# Fitting a nanobody to a bacterial family 2 glycosyl transferase

A glutamate near the start of a helix sat at the heart of the binding site on this bacterial family 2 glycosyl transferase. All three complementarity-determining regions (CDRs) of the starting nanobody, a 117-residue VHH, reached it. The structures and effects described here were not measured: they came from computed models, evaluated where the two proteins meet.

Target sequence: MRVSLIITTYNWQEALALVLASALRQTRLPDEIIVADDGSADGTSELVREVARQTPIPVHHCWQEDKGFRAARARNRAIAAATGEYVILIDGDIVPDRHFIEDHLLAARQGFFVQGGRVLLDQRRTRELLAGREVNLSFFARGLANRKNALRSRLLSLFFSCQAHGLSGIKTCNFAFFRADALAVNGFAEDFEGWGREDSDFAARLLNYGSRRWNLRFQAVAFHLYHPVQSRERLPANDTLLARTVTDNLVWCVNGIQKSTIESQKQ

Starting nanobody sequence: EVQLVESGGGLVQPGGSLRLSCVGSGRFSDTSSTGWYRQAPGQEPEFLARILGFGLTFYADSVKGRFTISRDLAKSTVYLQMDYLKPEDTAVYYCNARISEGGKEAWGQGTQVTVSS

Co-folded model of the target and the binder:
């Protein structure tokens, strides 16, 4: 099964470089990497070209003009450009464990999308990693939050991974789905601007489509670099948009990957 | 806190070479990357080269193959070796450093490079 790894990024080339390096050291390599760039103006383009030159794995830079926080649009452009049957979606500050792709592929099943977990790194551990120092990231290491998520165990995964039916804990920083299912709901709703709720809206429309949520525990381990808290100014407006999707049982979003009204009207 | 001081600028003939130095102090050992930019009068700063904390380097297309960034951690110094200089390379050259999170930056005061016959 072909897999596309999509990495969402904005103006943090040092984190992106670490994430790309980790993605290229996987036990099962992605078949392509797409960098969904929400308008970086730093050296991100040059970084992506340099990484692409050093690997036979296709690495594409999918850049869009910087018009504020528009993660949904950046992700949609990457999903549209993807050639893989299966999509794994992470943020540009999520450092995958070396088995991350392998574990996601093992969990992949038709009719499901996967919510993975994350281990939160503190500021000091993040600084050390970005400076190129060796950092202990085991369960017993200092500077971790959600440290149980650092454990990788097939046995624990079999006991604790489960189907879920709601939107609690949806985060597209460690998320996987079939590309065909994303297209069937027209991707992310681009009406979501600023931080928050675009991921919950996408998951809600997948559920309304008939897909099921799988919470993957103790596999697909990922480490989230420390960053300052994002502005939540848009969150009340985004909550209103999400409430409509849930209340009206919406599947197809009008302002998604496809902008044609003929196709959206015939769902 | 990181302070940066550039040196090594000057006047050089076309085809010549210069090596710029950027000496860091304070928390320089904690920087996630160090890079070089240049600015000609009336223009926006142009990215040239960057070296990450774990050693990966990358370059703008305009200087790739002619410029080389390197780092000496023991001396808290980053270098820009500039070869085959052209009149178009005339600008003020700035050193930049970033400390984790991608948000905190330090800039040097700049050093003038003039390529002229």
């Amino acid at each position: 099964m072909r897999v596309s790894l999509i990495i969402t990024t904005y103006n943090w080339q040092e984190a992106l470089a670490l994430v790309l390096a980790s993605a290229l050291r996987q036990t099962r390599l992605p078949d392509e990497i797409i960098v969904a760039d929400d308008g970086s103006a730093d050296g991100t383009s040059e970084l992506v070209r340099e990484v692409a030159r050093q690997t036979p794995i296709p690495v594409h830079h999918c850049w869009q003009e910087d018009k504020g926080f528009r993660a949904a649009r950046a992700r949609n452009r990457a999903i549209a450009a993807a050639t893989g049957e299966y999509v794994i979606l992470i943020d540009g500050d999520i450092v995958p464990d070396r088995h991350f792709i392998e574990d996601h592929l093992l969990a992949a099943r038709q009719g499901f999308f996967v919510q993975g977990g994350r281990v939160l790194l503190d500021q000091r551990r993040t600084r050390e990693l970005l400076a190129g120092r060796e950092v202990n990231l085991s369960f017993f290491a200092r500077g971790l939050a959600n440290r149980k998520n650092a454990l990788r165990s097939r046995l624990l995964s079999l006991f604790f991974s489960c189907q879920a039916h709601g939107l609690s804990g949806i985060k597209t920083c460690n998320f996987a789905f079939f590309r065909a299912d994303a297209l069937a709901v027209n991707g992310f709703a681009e009406d979501f601007e600023g931080w928050g709720r675009e991921d919950s809206d996408f998951a809600a429309r997948l559920l309304n489509y008939g897909s099921r949520r799988w919470n993957l525990r103790f596999q697909a381990v990922a480490f989230h670099l420390y960053h300052p808290v994002q502005s939540r100014e848009r969150l009340p407006a985004n909550d209103t948009l999400l409430a409509r999707t849930v209340t009206d049982n919406l599947v197809w979003c009008v302002n998604g990957i496809q902008k044609s009204t003929i196709e959206s009207q015939k769902q | 806190e990181v302070q940066l001081v550039e040196s090594g600028g000057g006047l050089v003939q076309p085809g010549g070479s210069l090596r710029l130095s950027c000496v860091g102090s304070g928390r320089f050992s904690d920087t996630s990357s160090t890079g070089w930019y240049r600015q000609a009068p009336g223009q926006e700063p142009e990215f040239l080269a960057r070296i990450l904390g774990f050693g990966l380097t990358f370059y703008a297309d305009s200087v790739k193959g002619r410029f080389t960034i390197s780092r000496d951690l023991a001396k808290s110094t980053v270098y820009l070796q500039m070869d085959y200089l052209k009149p178009e390379d005339t600008a003020v050259y700035y050193c930049n450093a970033r400390i984790s999170e991608g948000g905190k930056e330090a800039w040097g005061q700049g050093t003038q490079v003039t390529v002229s016959s």

Residues are numbered sequentially along each chain, not by an antibody numbering scheme. The central glutamate was the target's Glu14, contacted by the binder's Ser32, Ser33, Leu52 and Arg98. On one side of it, CDR1 and CDR3 faced the target's Gln123, Arg127 and Arg133. On the other, CDR2 and the framework lay along the target helix carrying Glu46, Leu47 and Arg49.

Each mutant carried one new mutation and was compared with the working design, meaning the best nanobody up to that point.

## 1. Glycine 102 to arginine

Changing glycine 102 to arginine in CDR3 was predicted to be harmless, but no real help. The glycine had only grazed the target's Trp12. The arginine rested against Trp12 and Tyr10 and made a hydrogen bond to the Tyr10 backbone.

A long, charged side chain pays for its contacts by giving up water and freedom of movement, which may have cancelled the gain. The starting nanobody remained the working design.

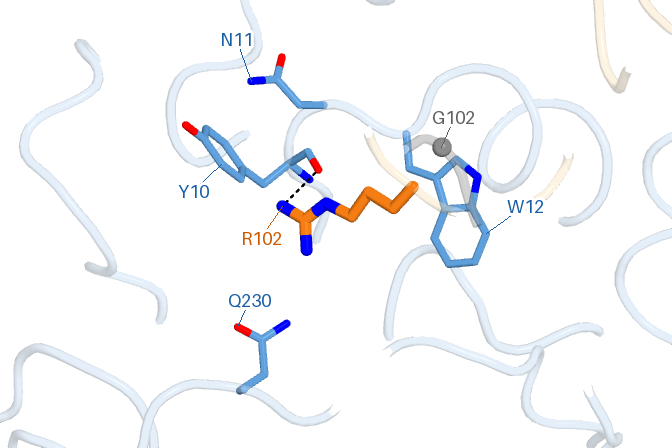
Glycine 102 to arginine beside the target's Tyr10, Asn11, Trp12 and Gln230, with the old residue in gray, the new one in orange and target residues in blue. Here and below, any dashes link polar atoms that lie close in one sampled model; the text goes by what most predictions agree on, which may be fewer bonds.

## 2. Serine 29 to glutamate

The calculation strongly favored serine 29 to glutamate in CDR1. Both the old and the new residue made a backbone hydrogen bond with the target's Arg133, so the contacts alone did not explain the gain.

One plausible reason is that a negative charge suited a patch holding the target's Arg127 and Arg133, although no salt bridge from Glu29 appeared. This mutant became the working design.

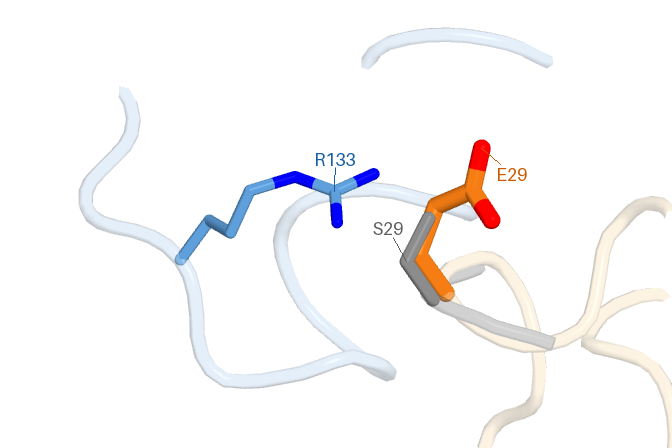
Serine 29 to glutamate, shown with the target's Arg133.

## 3. Glycine 53 to asparagine

Glycine 53 to asparagine, in CDR2, ranked far worse. The glycine had been in light contact with the target's Leu130, Ala131 and Gly132, where a helix ends and a loop begins. With asparagine in its place, the nanobody could not be positioned reliably on the target.

Glycine fits where a side chain cannot, and it permits backbone angles that strain other residues. Either property could have mattered, but the uncertain model could not show which. Gly53 was kept.

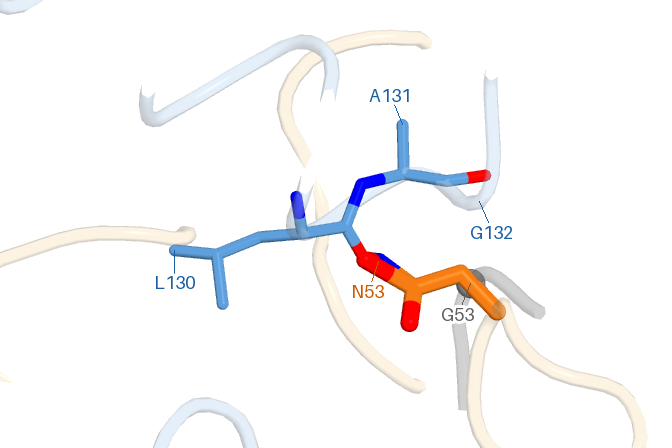
Glycine 53 to asparagine, with the target's Leu130, Ala131 and Gly132.

## 4. Threonine 57 to tryptophan

Replacing threonine 57 with tryptophan in CDR2 was computed to be highly unfavorable. The threonine had just brushed the target's Glu50, and the much larger tryptophan did no more. Elsewhere, the binder's Arg98 lost its hydrogen bond to the backbone of the target's Asn11.

These small changes hardly accounted for so large a penalty. The bulky ring may have disturbed CDR2 without finding a surface to cover. The working design kept its threonine.

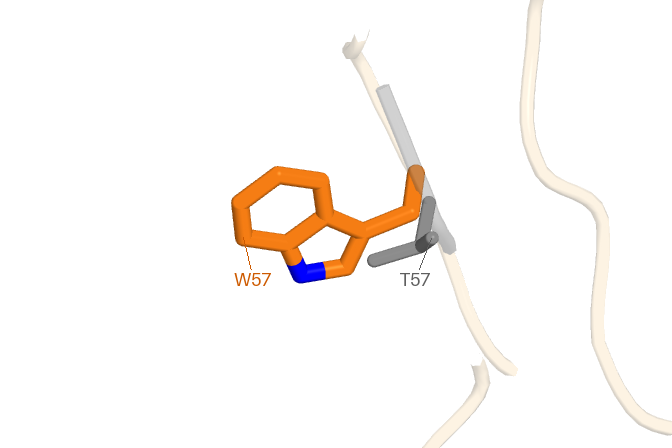
Threonine 57 to tryptophan, with no target residue near enough to be drawn.

## 5. Leucine 52 to methionine

With leucine 52 changed to methionine in CDR2, the ranking stayed about the same. The leucine had made only glancing contact with the target's Glu14, Ala17 and Leu47, whereas the more flexible methionine settled against Gln13, Glu14 and Ala17.

Meanwhile, the binder's Ser32 lost its contact with the target's Leu130, and the bond from Arg98 to the target's Asn11 disappeared. Gains and losses apparently balanced, and the mutation was not carried forward.

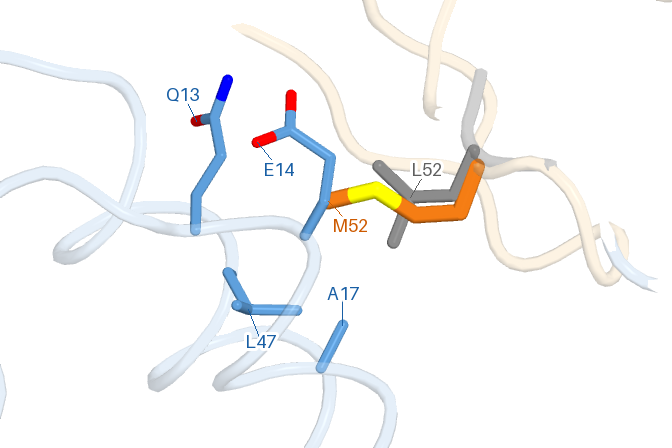
Leucine 52 to methionine among the target's Gln13, Glu14, Ala17 and Leu47.

## 6. Glycine 102 to arginine, alongside Glu29

Glycine 102 to arginine, now made in the design carrying Glu29, was predicted to be helpful. In this background the glycine had no consistent contact with the target, and the arginine lay against the target's Gln123.

The surrounding contacts shifted too. The binder's Asp30 gained a salt bridge with the target's Arg127, and Ile99 replaced Ser100 against that same arginine. Ser100 now made a hydrogen bond to the target's Trp12, while Arg98 gave up its bond to Asn11.

The benefit may have come from this rearrangement more than from the new side chain's own contact. A mutation that had been neutral in one background was thus worth having in another. This mutant, with Glu29 and Arg102, became the working design.

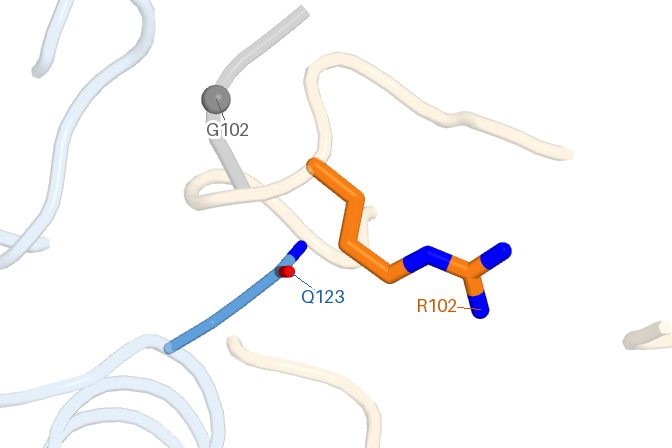
Glycine 102 to arginine near the target's Gln123, with the previous binder superimposed on the new pose.

## 7. Serine 32 to glycine

Serine 32 to glycine in CDR1 was strongly disfavored by the calculation. The serine had nestled against the target's Glu14 and Leu130, and the glycine scarcely reached either.

The recent rearrangement was also largely undone. The binder's Asp30 and Ile99 lost their salt bridge and contact, respectively, with the target's Arg127, and Ser100 lost its bond to Trp12. Ser100 returned to Arg127, Arg98 regained its bond to Asn11, and Arg102 moved against Trp12. Even this small serine seemed to help seat the loops, and it was retained.

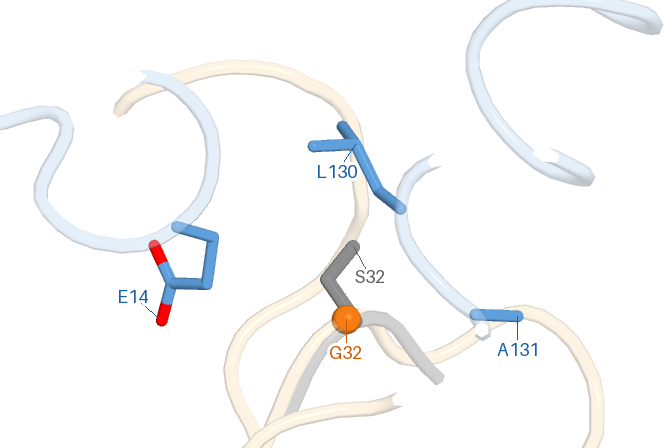
Serine 32 to glycine, with the target's Glu14, Leu130 and Ala131.

## 8. Phenylalanine 58 to isoleucine

The mutant with phenylalanine 58 changed to isoleucine in CDR2 ranked much worse. The aromatic ring had spread across the target's Gly43, Glu46, Leu47 and Glu50, while the isoleucine reached only Glu46 and Leu47. In CDR3, Ile99, Glu101 and Arg102 lost contact with the target's Arg127, Thr126 and Gln123, respectively.

Both side chains are hydrophobic, so size and shape probably made the difference. A flat ring can cover a stretch of helix that a shorter, branched side chain cannot. Phe58 stayed.

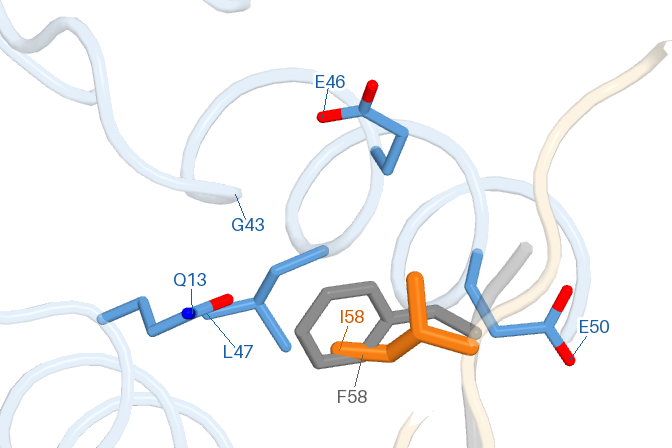
Phenylalanine 58 to isoleucine, with the target's Gln13, Gly43, Glu46, Leu47 and Glu50.

## 9. Phenylalanine 54 to leucine

Phenylalanine 54 to leucine, also in CDR2, was computed to be favorable. The phenylalanine had leaned on the target's Ala17 and Leu18, and the leucine kept only Leu18. The binder's Arg102 also lost its contact with the target's Gln123.

The contacts offered no direct reason for the improvement. Leucine may have fitted this nonpolar spot with less crowding than the rigid ring. The mutation joined Glu29 and Arg102 in the working design.

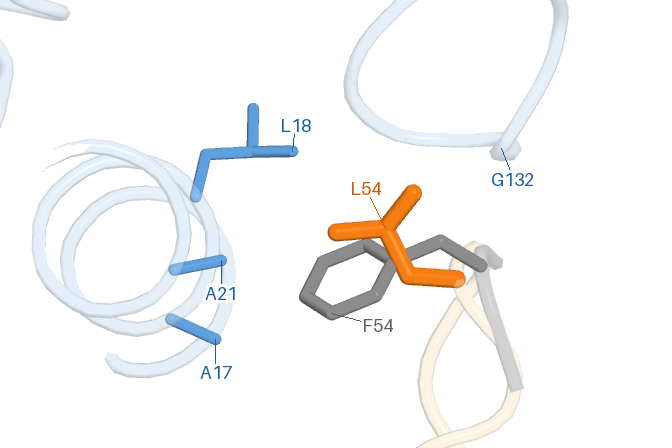
Phenylalanine 54 to leucine beside the target's Ala17, Leu18, Ala21 and Gly132.

## 10. Serine 100 to proline

Mutating serine 100 to proline in CDR3 was predicted to be very harmful. The serine had made a hydrogen bond to the target's Trp12 and rested against Glu14. Proline touched both residues but lost the bond.

Proline has neither a hydroxyl group nor a backbone NH, and its ring restricts the loop's shape. The missing bond, the added stiffness or both could explain the result. The working design was unchanged.

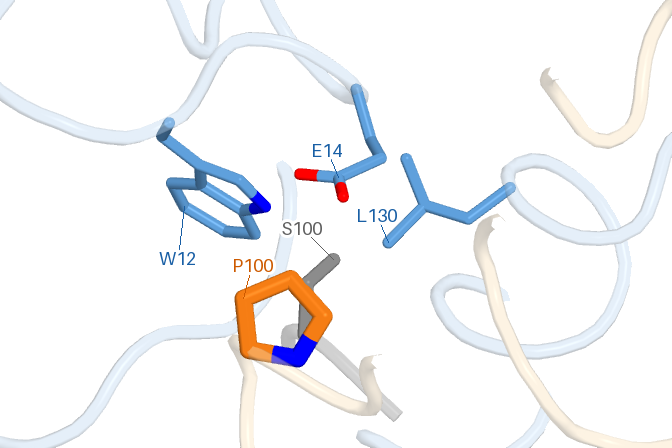
Serine 100 to proline, with the target's Trp12, Glu14 and Leu130.

## 11. Glutamate 101 to methionine

The calculation strongly disfavored glutamate 101 to methionine in CDR3. The glutamate had lain along the target's Gln123, Thr126 and Arg127. Methionine kept Gln123 but exchanged the others for Tyr226. Next door, the binder's Ser100 lost its bond to Trp12 and came against Arg127.

The two side chains are similar in length, which suggests that the charge near the target's Arg127 mattered even without a salt bridge. Glu101 was kept.

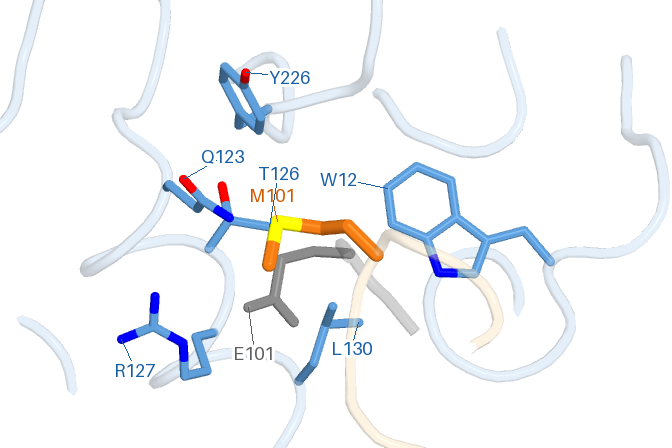
Glutamate 101 to methionine, with the target's Trp12, Gln123, Thr126, Arg127, Leu130 and Tyr226.

## 12. Glycine 53 to serine

Glycine 53 to serine ranked far below the working design. The glycine had again sat lightly against the target's Leu130, Ala131 and Gly132, and the mutant gave no trustworthy model of the complex.

Serine is smaller than asparagine, so even a modest side chain appeared to be too much for this part of CDR2. The mutation was dropped.

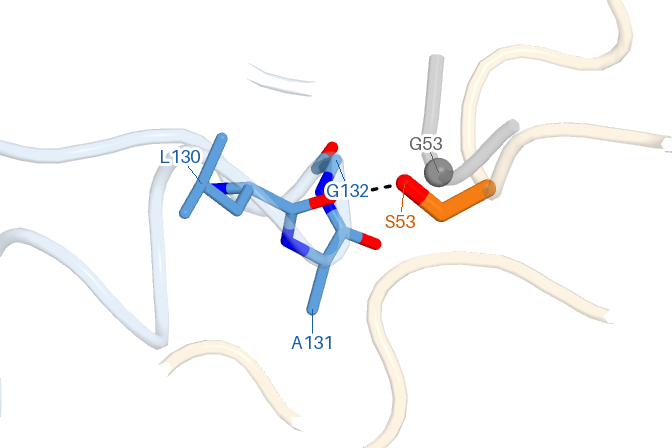
Glycine 53 to serine, with the target's Leu130, Ala131 and Gly132.

## 13. Aspartate 30 to tryptophan

Aspartate 30 to tryptophan in CDR1 was computed to be very unfavorable. The aspartate had lain against the target's Arg127 and formed a salt bridge with it. Tryptophan touched Arg127 and Glu128 but had no charge to offer.

CDR3 shifted as well. Ser100 traded its bond to the target's Trp12 for contact with Arg127, Glu101 left Thr126 and Arg127 and bonded to Gln123, and Arg102 met Trp12. The larger surface apparently could not make up for the lost charge pair and the displaced loop, and Asp30 remained.

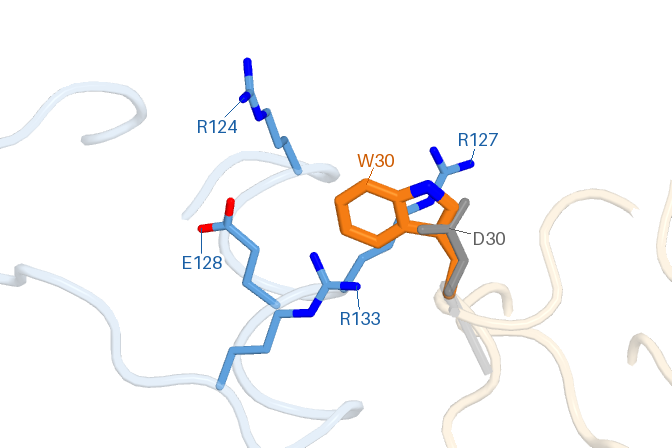
Aspartate 30 to tryptophan among the target's Arg124, Arg127, Glu128 and Arg133.

## 14. Glycine 53 to glutamine

Changing glycine 53 to glutamine was strongly disfavored by the calculation. The glycine had skimmed the target's Leu130, Ala131 and Gly132, but with glutamine the nanobody's placement became uncertain.

A longer, more flexible side chain thus fared like asparagine and serine, consistent with a need for glycine's small size or backbone freedom. The working design stood.

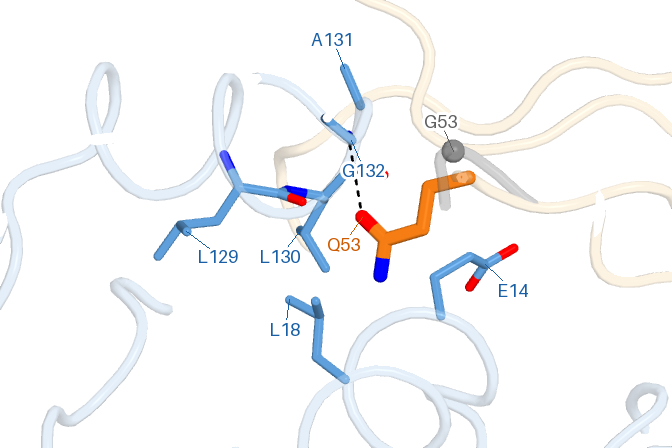
Glycine 53 to glutamine, with the target's Glu14, Leu18, Leu129, Leu130, Ala131 and Gly132.

## The resulting nanobody

The best design overall was mutant 9, which combined serine 29 to glutamate, phenylalanine 54 to leucine and glycine 102 to arginine. It ranked far better than the starting nanobody, and its interface was predicted with confidence.

Final nanobody sequence: EVQLVESGGGLVQPGGSLRLSCVGSGRFEDTSSTGWYRQAPGQEPEFLARILGLGLTFYADSVKGRFTISRDLAKSTVYLQMDYLKPEDTAVYYCNARISERGKEAWGQGTQVTVSS

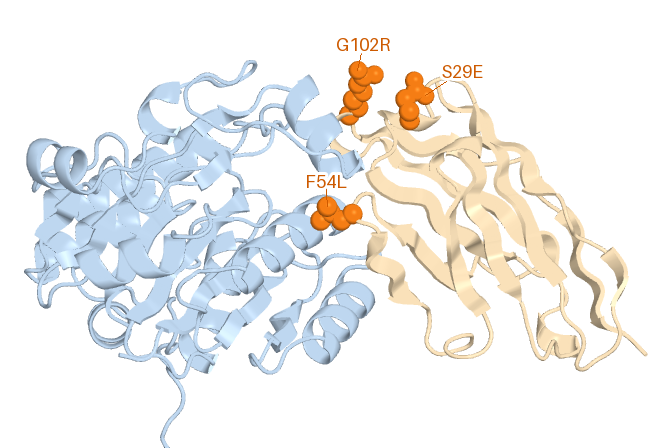
The whole final complex, with the target in pale blue, the nanobody in pale orange and the side chains that differ from the start as orange spheres.

## What this target wants from a binder

The predictions favored small polar residues around the target's Glu14: Ser32, which also touched Leu130, and Ser100, which bonded to Trp12. The binder's Ser33 made a hydrogen bond to Glu14 and Arg98 a salt bridge, though neither was varied. The untested framework residues Phe47 and Asp61 met the target's Glu46 and Arg49.

Facing the target's Arg127 and Arg133, the predictions favored acidic side chains: Glu29, Asp30 and Glu101. Arg102 helped only once Glu29 was present, and it ended up near the like charge of Arg127, so it was a less general lesson.

In CDR2, the preferred side chains were an aromatic ring at position 58 over the target's Glu46 and Leu47, a leucine at 54 against Leu18, and leucine or methionine at 52. The calculations argued against replacing Gly53, adding tryptophan at 57, shrinking Ser32 or Phe58, putting proline at 100, or trading the acids at 30 and 101 for hydrophobic residues.